Shaping a minibinder against a DUF4287 protein

The target is a DUF4287 domain-containing protein, and the sequence used here may represent just one domain of it. Its binding site is a largely helical surface, bordered by the start of the chain and by loops.

Target sequence: MSFQGYLKTIKEKTGLDPQDFKNKAEEKKFTSNGQLLPSVKAGEIVNWLKEEYDLGHGHSMAIYAILKGIKNENSQ

Starting binder, an 80-residue minibinder: SDYDAELDEQMVKEFFEMIEELAEEGKNAKAIKHIKELQEEIKEVLEEYKDDDSEAAKKAKRSARKILKELGKLLKKVKQ

Co-folded model of the target and the binder:
């Protein structure tokens, strides 16, 4: 399954696109100017996504990778 | 869509880094919880596709089994 497959399932389950998660992360002060704050750890992001969006670990790590900047909505 | 719970190599690396950070902070119980939850997610994928013999399913199952084995090793390390 490609990274796009992860994003498709996330959209199907939550109704949200990667930009929506970036916006929500900014609102929650997990990011500033689109960059993860140094104090924010992967575990906090994964817990947030599981608690608020019922995402499993694989899909939560996909969003984390986007917030960290190592993946984007066009990644393969 | 049938294989979208499968992790790629880069995301597995990020997961392991998360576990290492939790262990370094003394949060071993949280680390164990995350490992066990991911192991269960992967076992569910394997069960869902146990009778699917397509080449795509075979490749996904091989990847899932490899990740499950690595998670078992990681779990033992965290419990030490």
């Amino acid at each position: 399954m490609s990274f796009q497959g992860y994003l498709k399932t996330i959209k199907e389950k939550t109704g949200l696109d990667p930009q929506d998660f970036k916006n929500k992360a900014e609102e929650k002060k997990f990011t500033s100017n689109g960059q993860l704050l140094p104090s924010v750890k992967a575990g906090e992001i994964v817990n947030w996504l599981k608690e608020e969006y019922d995402l499993g670990h694989g899909h939560s790590m996909a969003i984390y990778a986007i917030l960290k900047g190592i993946k984007n909505e066009n990644s393969q | 869509s049938d294989y979208d719970a499968e992790l790629d190599e880069q995301m597995v690396k990020e997961f392991f880094e998360m576990i290492e950070e939790l262990a370094e902070e003394g949060k071993n119980a949280k680390a164990i919880k995350h490992i066990k939850e991911l192991q269960e997610e992967i076992k569910e994928v394997l069960e869902e596709y146990k009778d699917d013999d397509s080449e795509a399913a075979k490749k996904a199952k091989r990847s899932a089994r490899k990740i499950l084995k690595e998670l078992g090793k990681l779990l033992k390390k965290v419990k030490q």

The binder's opening loop lies near target Met1 and Tyr6. Its first helix crosses target Met61 and reaches Lys68 and Lys71, while its second helix sits against target His57. Each variant is made from the running best and compared with it. All structures and shifts in binding are computed predictions, with no measurement to confirm them.

The first variant changes binder Asp4 to Tyr, Ala5 to Tyr and Glu37 to Asp. In the loop, Asp4 rests on target Met1 and Ala5 has no lasting partner. On the second helix, Glu37 forms a salt bridge with target Lys50 and leans on His57. The variant is predicted to bind worse. It cannot be placed reliably on the target, so contacts cannot tell us whether the bulkier loop or the shorter acid is responsible.

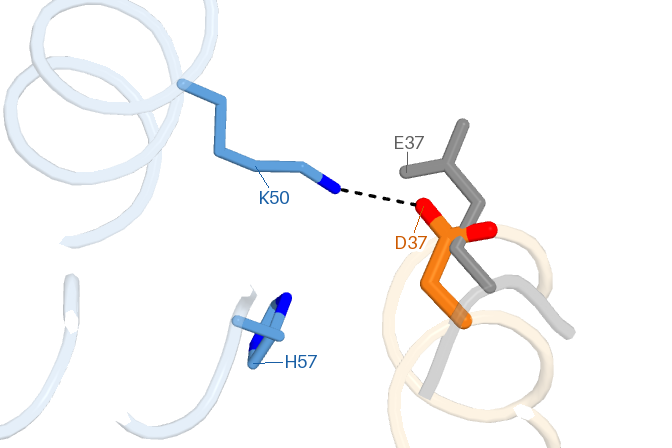
Binder Glu37 to Asp beside target Lys50 and His57, with the old side chain gray, the new one orange and target residues blue. The close-ups each come from a single predicted structure, whose polar contacts are dashed; only those that persist from model to model count as bonds in the text.

Next, binder Asp4 to Tyr is paired with Glu37 to Leu, again altering the loop contact with target Met1 and the helix contacts with Lys50 and His57. Predicted binding is worse, and the binding position is again uncertain. Leucine cannot form a salt bridge, but the tyrosine shared with the previous variant could equally be the problem.

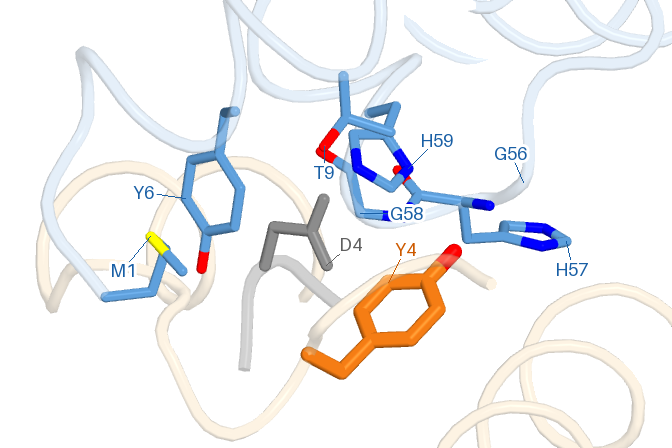
Binder Asp4 to Tyr, overlaid on the earlier pose, with target Met1, Tyr6, Thr9 and Gly56 through His59.

Binder Glu37 to His and Glu41 to Gln remove two charges from the second helix. Glu37 pairs with target Lys50, while Glu41 lies against Gly56 and His57 and hydrogen bonds to that histidine's side chain and backbone. This pair is predicted to bind worse. No dependable complex emerges to explain why, though every variant so far has given up Glu37.

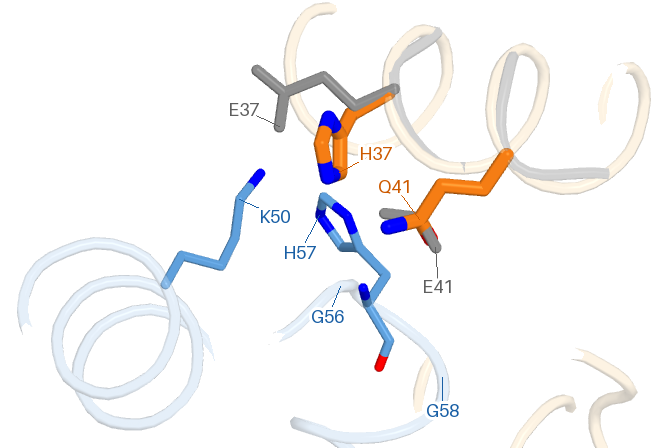
Binder Glu37 to His and Glu41 to Gln, overlaid on the earlier pose, near target Lys50, Gly56, His57 and Gly58.

Another variant combines binder Glu6 to Ala with Leu38 to Phe. Glu6 makes a backbone hydrogen bond to target Tyr6, and Leu38, on the second helix, touches target His57. The result is predicted to bind better and becomes the running best. Phe38 keeps the histidine contact, where a flat aromatic ring may fit better than leucine. Ala6 only grazes the target, but binder Ala5 and Asp8 settle against Tyr6, so either replacement could be helping.

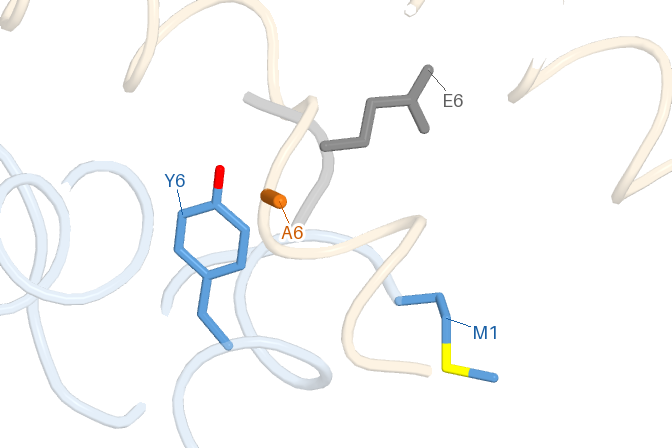
Binder Glu6 to Ala, with target Met1 and Tyr6.

Within the loop, binder Ala6 to Ile and Asp8 to Ile introduce branched, hydrophobic side chains. Ala6 brushes target Tyr6 and Gly58, while Asp8 hydrogen bonds to Ser2 and, through the backbone, to Tyr6. Binding is predicted to be far worse. Neither isoleucine holds a contact, which suggests that greasy bulk is a poor substitute for the loop's polar interactions.

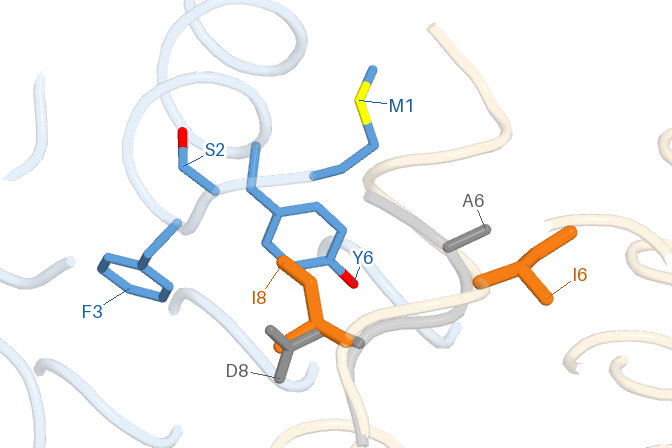
Binder Ala6 to Ile and Asp8 to Ile near target Met1, Ser2, Phe3 and Tyr6.

Binder Phe15 to Tyr adds a hydroxyl to a first-helix ring that rests on target His57. This single replacement is predicted to bind worse. Tyr15 hydrogen bonds to His57 and touches Met61, but the binder shifts, and its Ala5 and Asp8 lose their backbone hydrogen bonds to target Tyr6. Accommodating the hydroxyl may cost more than its new bond returns.

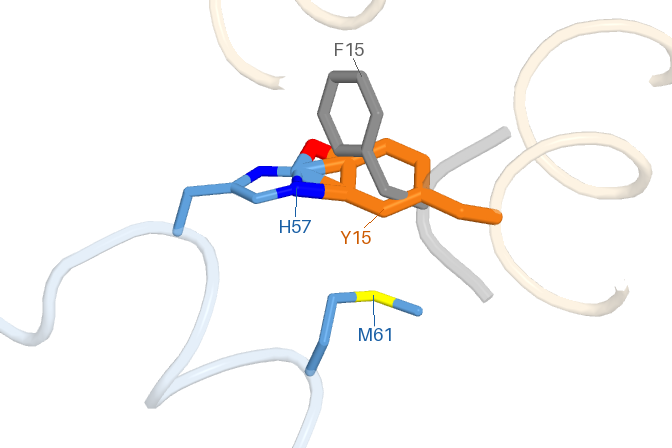
Binder Phe15 to Tyr beside target His57 and Met61.

Binder Ala5 to Ser comes with Leu7 to Phe. Ala5 lies on target Tyr6 and makes a backbone hydrogen bond to it, whereas Leu7 only skims that ring. Predicted binding is about the same, and the running best stands. Ser5 now pairs backbone to backbone with target Met1, and binder Ala6 and Phe7 make backbone bonds to Tyr6. The loop seems to exchange one arrangement for a comparable one.

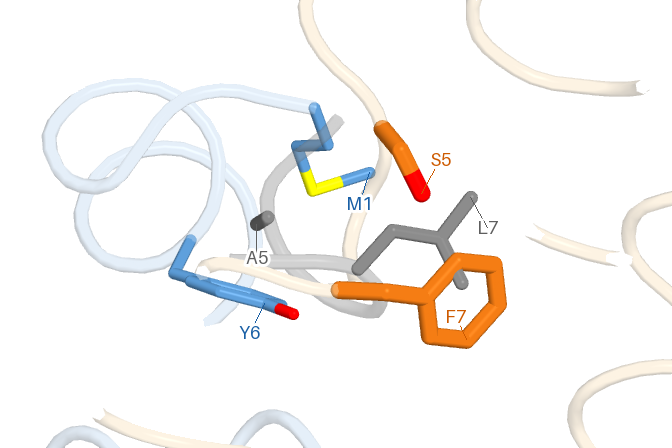
Binder Ala5 to Ser and Leu7 to Phe near target Met1 and Tyr6, with the old binder overlaid on the new pose.

The next replacements are binder Ser1 to Glu, at a residue that grazes target Thr9, and Glu41 to Asp, which shortens the acid bonded to target His57. Together they are predicted to bind worse. Glu1 finds no stable partner. Asp41 bonds to the backbone of His57 and Gly58 but loses the bond to the histidine ring, and several loop contacts with target Tyr6 disappear. The shorter reach may seat the binder less well.

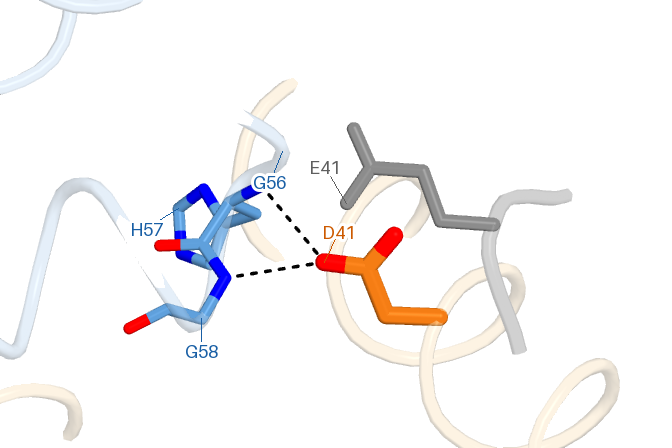
Binder Glu41 to Asp, with target Gly56, His57 and Gly58.

Binder Glu14 to Asp and Glu41 to Met alter both interface helices. Glu14 lies on target Met61 and forms a salt bridge with Lys68, while Glu41 holds its hydrogen bonds to His57. This variant is predicted to bind far worse. Asp14 keeps the salt bridge and meets target Tyr64, while Met41 touches His57 and Met61 without hydrogen bonding. The binder moves and its Asp8 leaves target Tyr6, a rearrangement that may account for the loss.

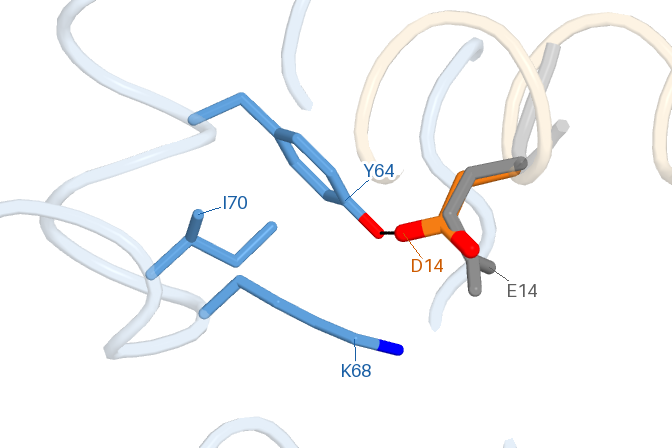
Binder Glu14 to Asp near target Tyr64, Lys68 and Ile70, with the old binder overlaid on the new pose.

Binder Glu14 to Asp then appears with Ala6 to Glu, shortening the partner of target Met61 and Lys68 and restoring an acid where alanine brushes Tyr6 and Gly58. The combination is predicted to bind better, and both replacements carry forward. In a shifted pose, Glu6 touches target Ser2 and forms a salt bridge with Lys71, a plausible source of the gain. Asp14 rests on Tyr64 and still pairs with Lys68. Since Asp14 is tolerated here, the previous loss probably involves Met41.

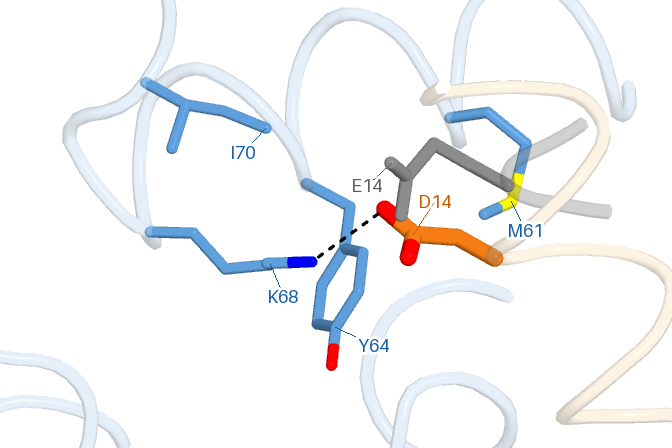
Binder Glu14 to Asp among target Met61, Tyr64, Lys68 and Ile70.

Binder Glu6 to Asp and Asp8 to Glu swap the lengths of two loop acids. Both currently pair with target Lys71, and Glu6 also touches Ser2. The swap is predicted to bind worse. Asp6 has no persistent contact, and Glu8 bonds to the backbone of target Met1 instead of the lysine. Net charge is unchanged, so where the charges sit appears to matter.

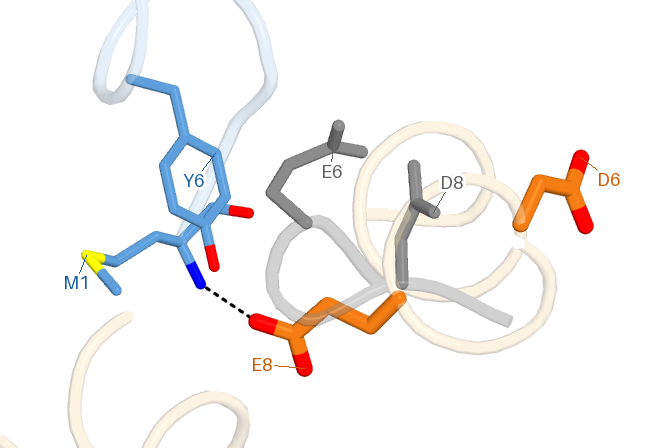
Binder Glu6 to Asp and Asp8 to Glu near target Met1 and Tyr6, with the old binder overlaid on the new pose.

Binder Asp14 to Leu, on its own, replaces the acid that touches target Tyr64 and pairs with Lys68. It is predicted to bind better and becomes the running best. The binder resettles with Leu14 against target Met61 and Ala65. Binder Met18 also reaches Met61, and Gln10 hydrogen bonds to target Lys71. Covering this nonpolar patch is probably worth more than the salt bridge, whose charged partners can also be satisfied by water.

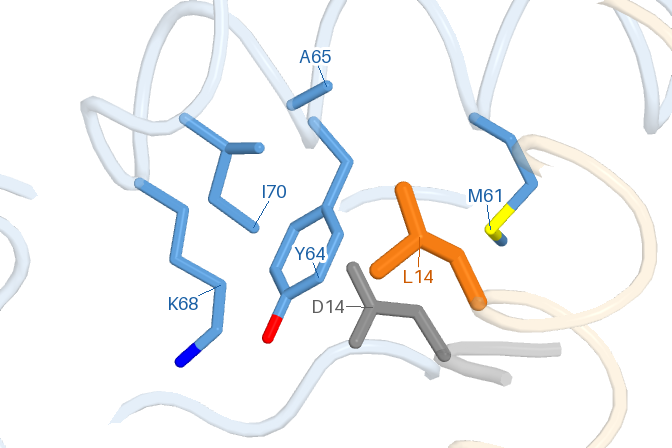
Binder Asp14 to Leu among target Met61, Tyr64, Ala65, Lys68 and Ile70.

On the second helix, binder His34 to Val accompanies Glu37 to Ser. At this stage His34 hydrogen bonds to target His57 and Glu37 leans on it. Predicted binding is far worse. Both smaller residues still touch His57, and Ser37 hydrogen bonds to it, but the binder shifts. Its Phe38 leaves His57 and its Glu25 loses a salt bridge to target Lys41. The larger originals may help hold the helices in position.

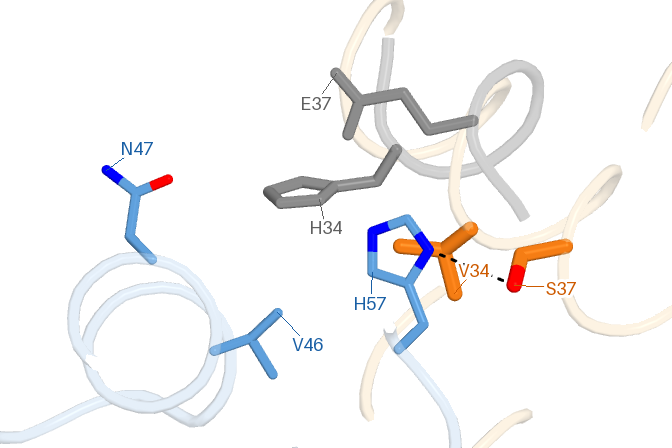
Binder His34 to Val and Glu37 to Ser, with target Val46, Asn47 and His57.

Binder Tyr3 to Phe, Gln10 to Tyr and Leu14 to Tyr arrive together. Tyr3 has no regular partner, Gln10 bonds to target Lys71, and Leu14 covers Met61 and Ala65. The variant is predicted to bind far worse. Phe3 skims target Tyr6, Tyr10 lies on Ile70, and Tyr14 sits against Tyr64 and Lys68. Uncovering Met61 and losing the lysine bond are both plausible costs, and they cannot be separated here.

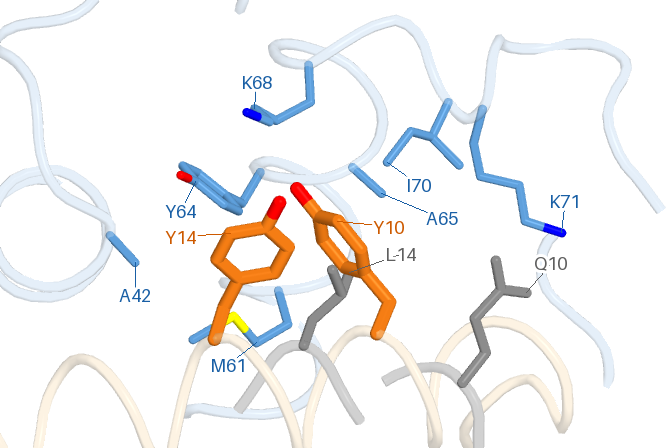
Binder Gln10 to Tyr and Leu14 to Tyr near target Met61, Tyr64, Ala65, Lys68, Ile70 and Lys71.

Binder Leu14 to Trp and His34 to Leu change the residue on target Met61 and Ala65 and a hydrogen-bond partner of His57. This pair is predicted to bind far worse, with no trustworthy pose to inspect. Tryptophan may be too large for the patch, or the loss of the polar histidine may matter, but neither idea can be checked against contacts.

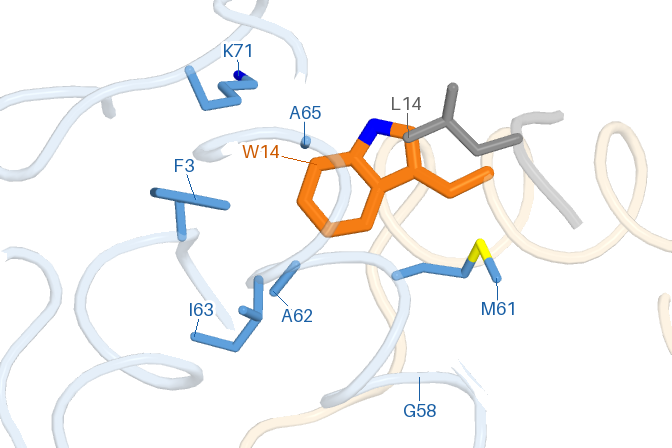
Binder Leu14 to Trp, overlaid on the earlier pose, near target Phe3, Gly58, Met61, Ala62, Ala65 and Lys71.

Binder Asp2 to Asn, Glu41 to Leu and Glu55 to Pro are spread along the chain. Asp2 grazes target Thr9, Glu41 touches Gly56 and hydrogen bonds to His57, and Glu55, on the third helix, has no consistent target contact. The variant is predicted to bind better, and all three replacements are kept. Only Leu41 steadily touches the target, resting on His57, while binder Ala5 and Glu6 gain bonds to the backbone of target Met1. Compact leucine may fit the histidine better than the longer methionine does, though the other two replacements could contribute indirectly.

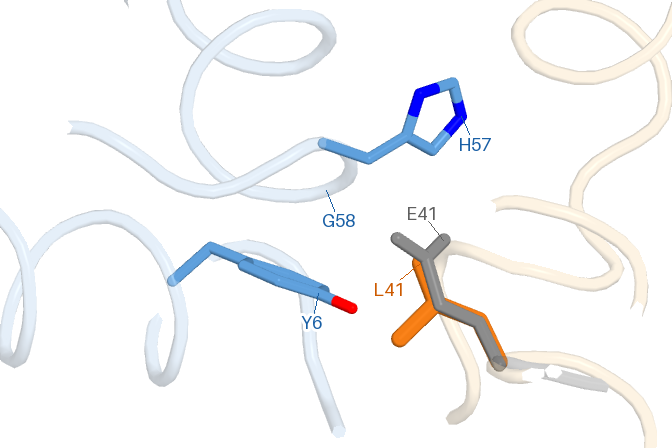
Binder Glu41 to Leu near target Tyr6, His57 and Gly58, with the old binder overlaid on the new pose.

That variant is the best overall and is predicted to bind far better than the start. It carries Asp2 to Asn, Glu14 to Leu, Leu38 to Phe, Glu41 to Leu and Glu55 to Pro, with position 6 back at its original glutamate.

Final binder: SNYDAELDEQMVKLFFEMIEELAEEGKNAKAIKHIKEFQELIKEVLEEYKDDDSPAAKKAKRSARKILKELGKLLKKVKQ

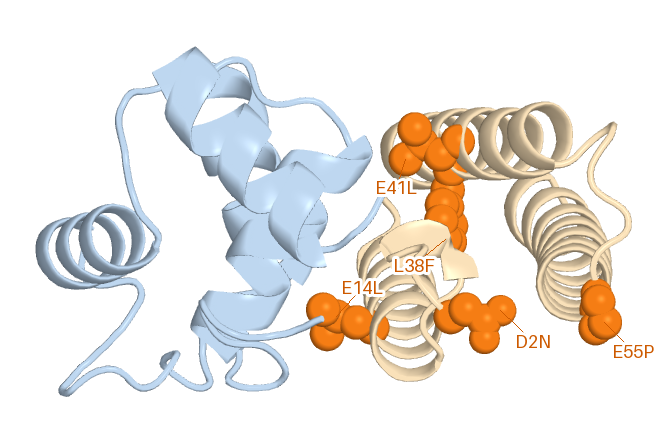
The whole final complex, with the target pale blue, the binder pale orange and side chains that differ from the start as orange spheres.

Against this target, the predictions favor a hydrophobic face on the binder's first helix, with Met11, Leu14, Phe15 and Met18 gathered around target Met61. The clearest evidence comes from single replacements: leucine is preferred to aspartate at 14, and phenylalanine to tyrosine at 15. At target His57, the favored design presents Phe38 and Leu41, although neither is tested alone.

Around that center, the predictions favor polar side chains with enough reach: binder Glu6 near target Met1 and Tyr6, Asp8 and Gln10 at target Lys71, and His34 and Glu37 by target Lys50. Judging from combined replacements, the things to avoid are large aromatics at binder position 14, isoleucines or swapped acid lengths at 6 and 8, and giving up His34 or Glu37.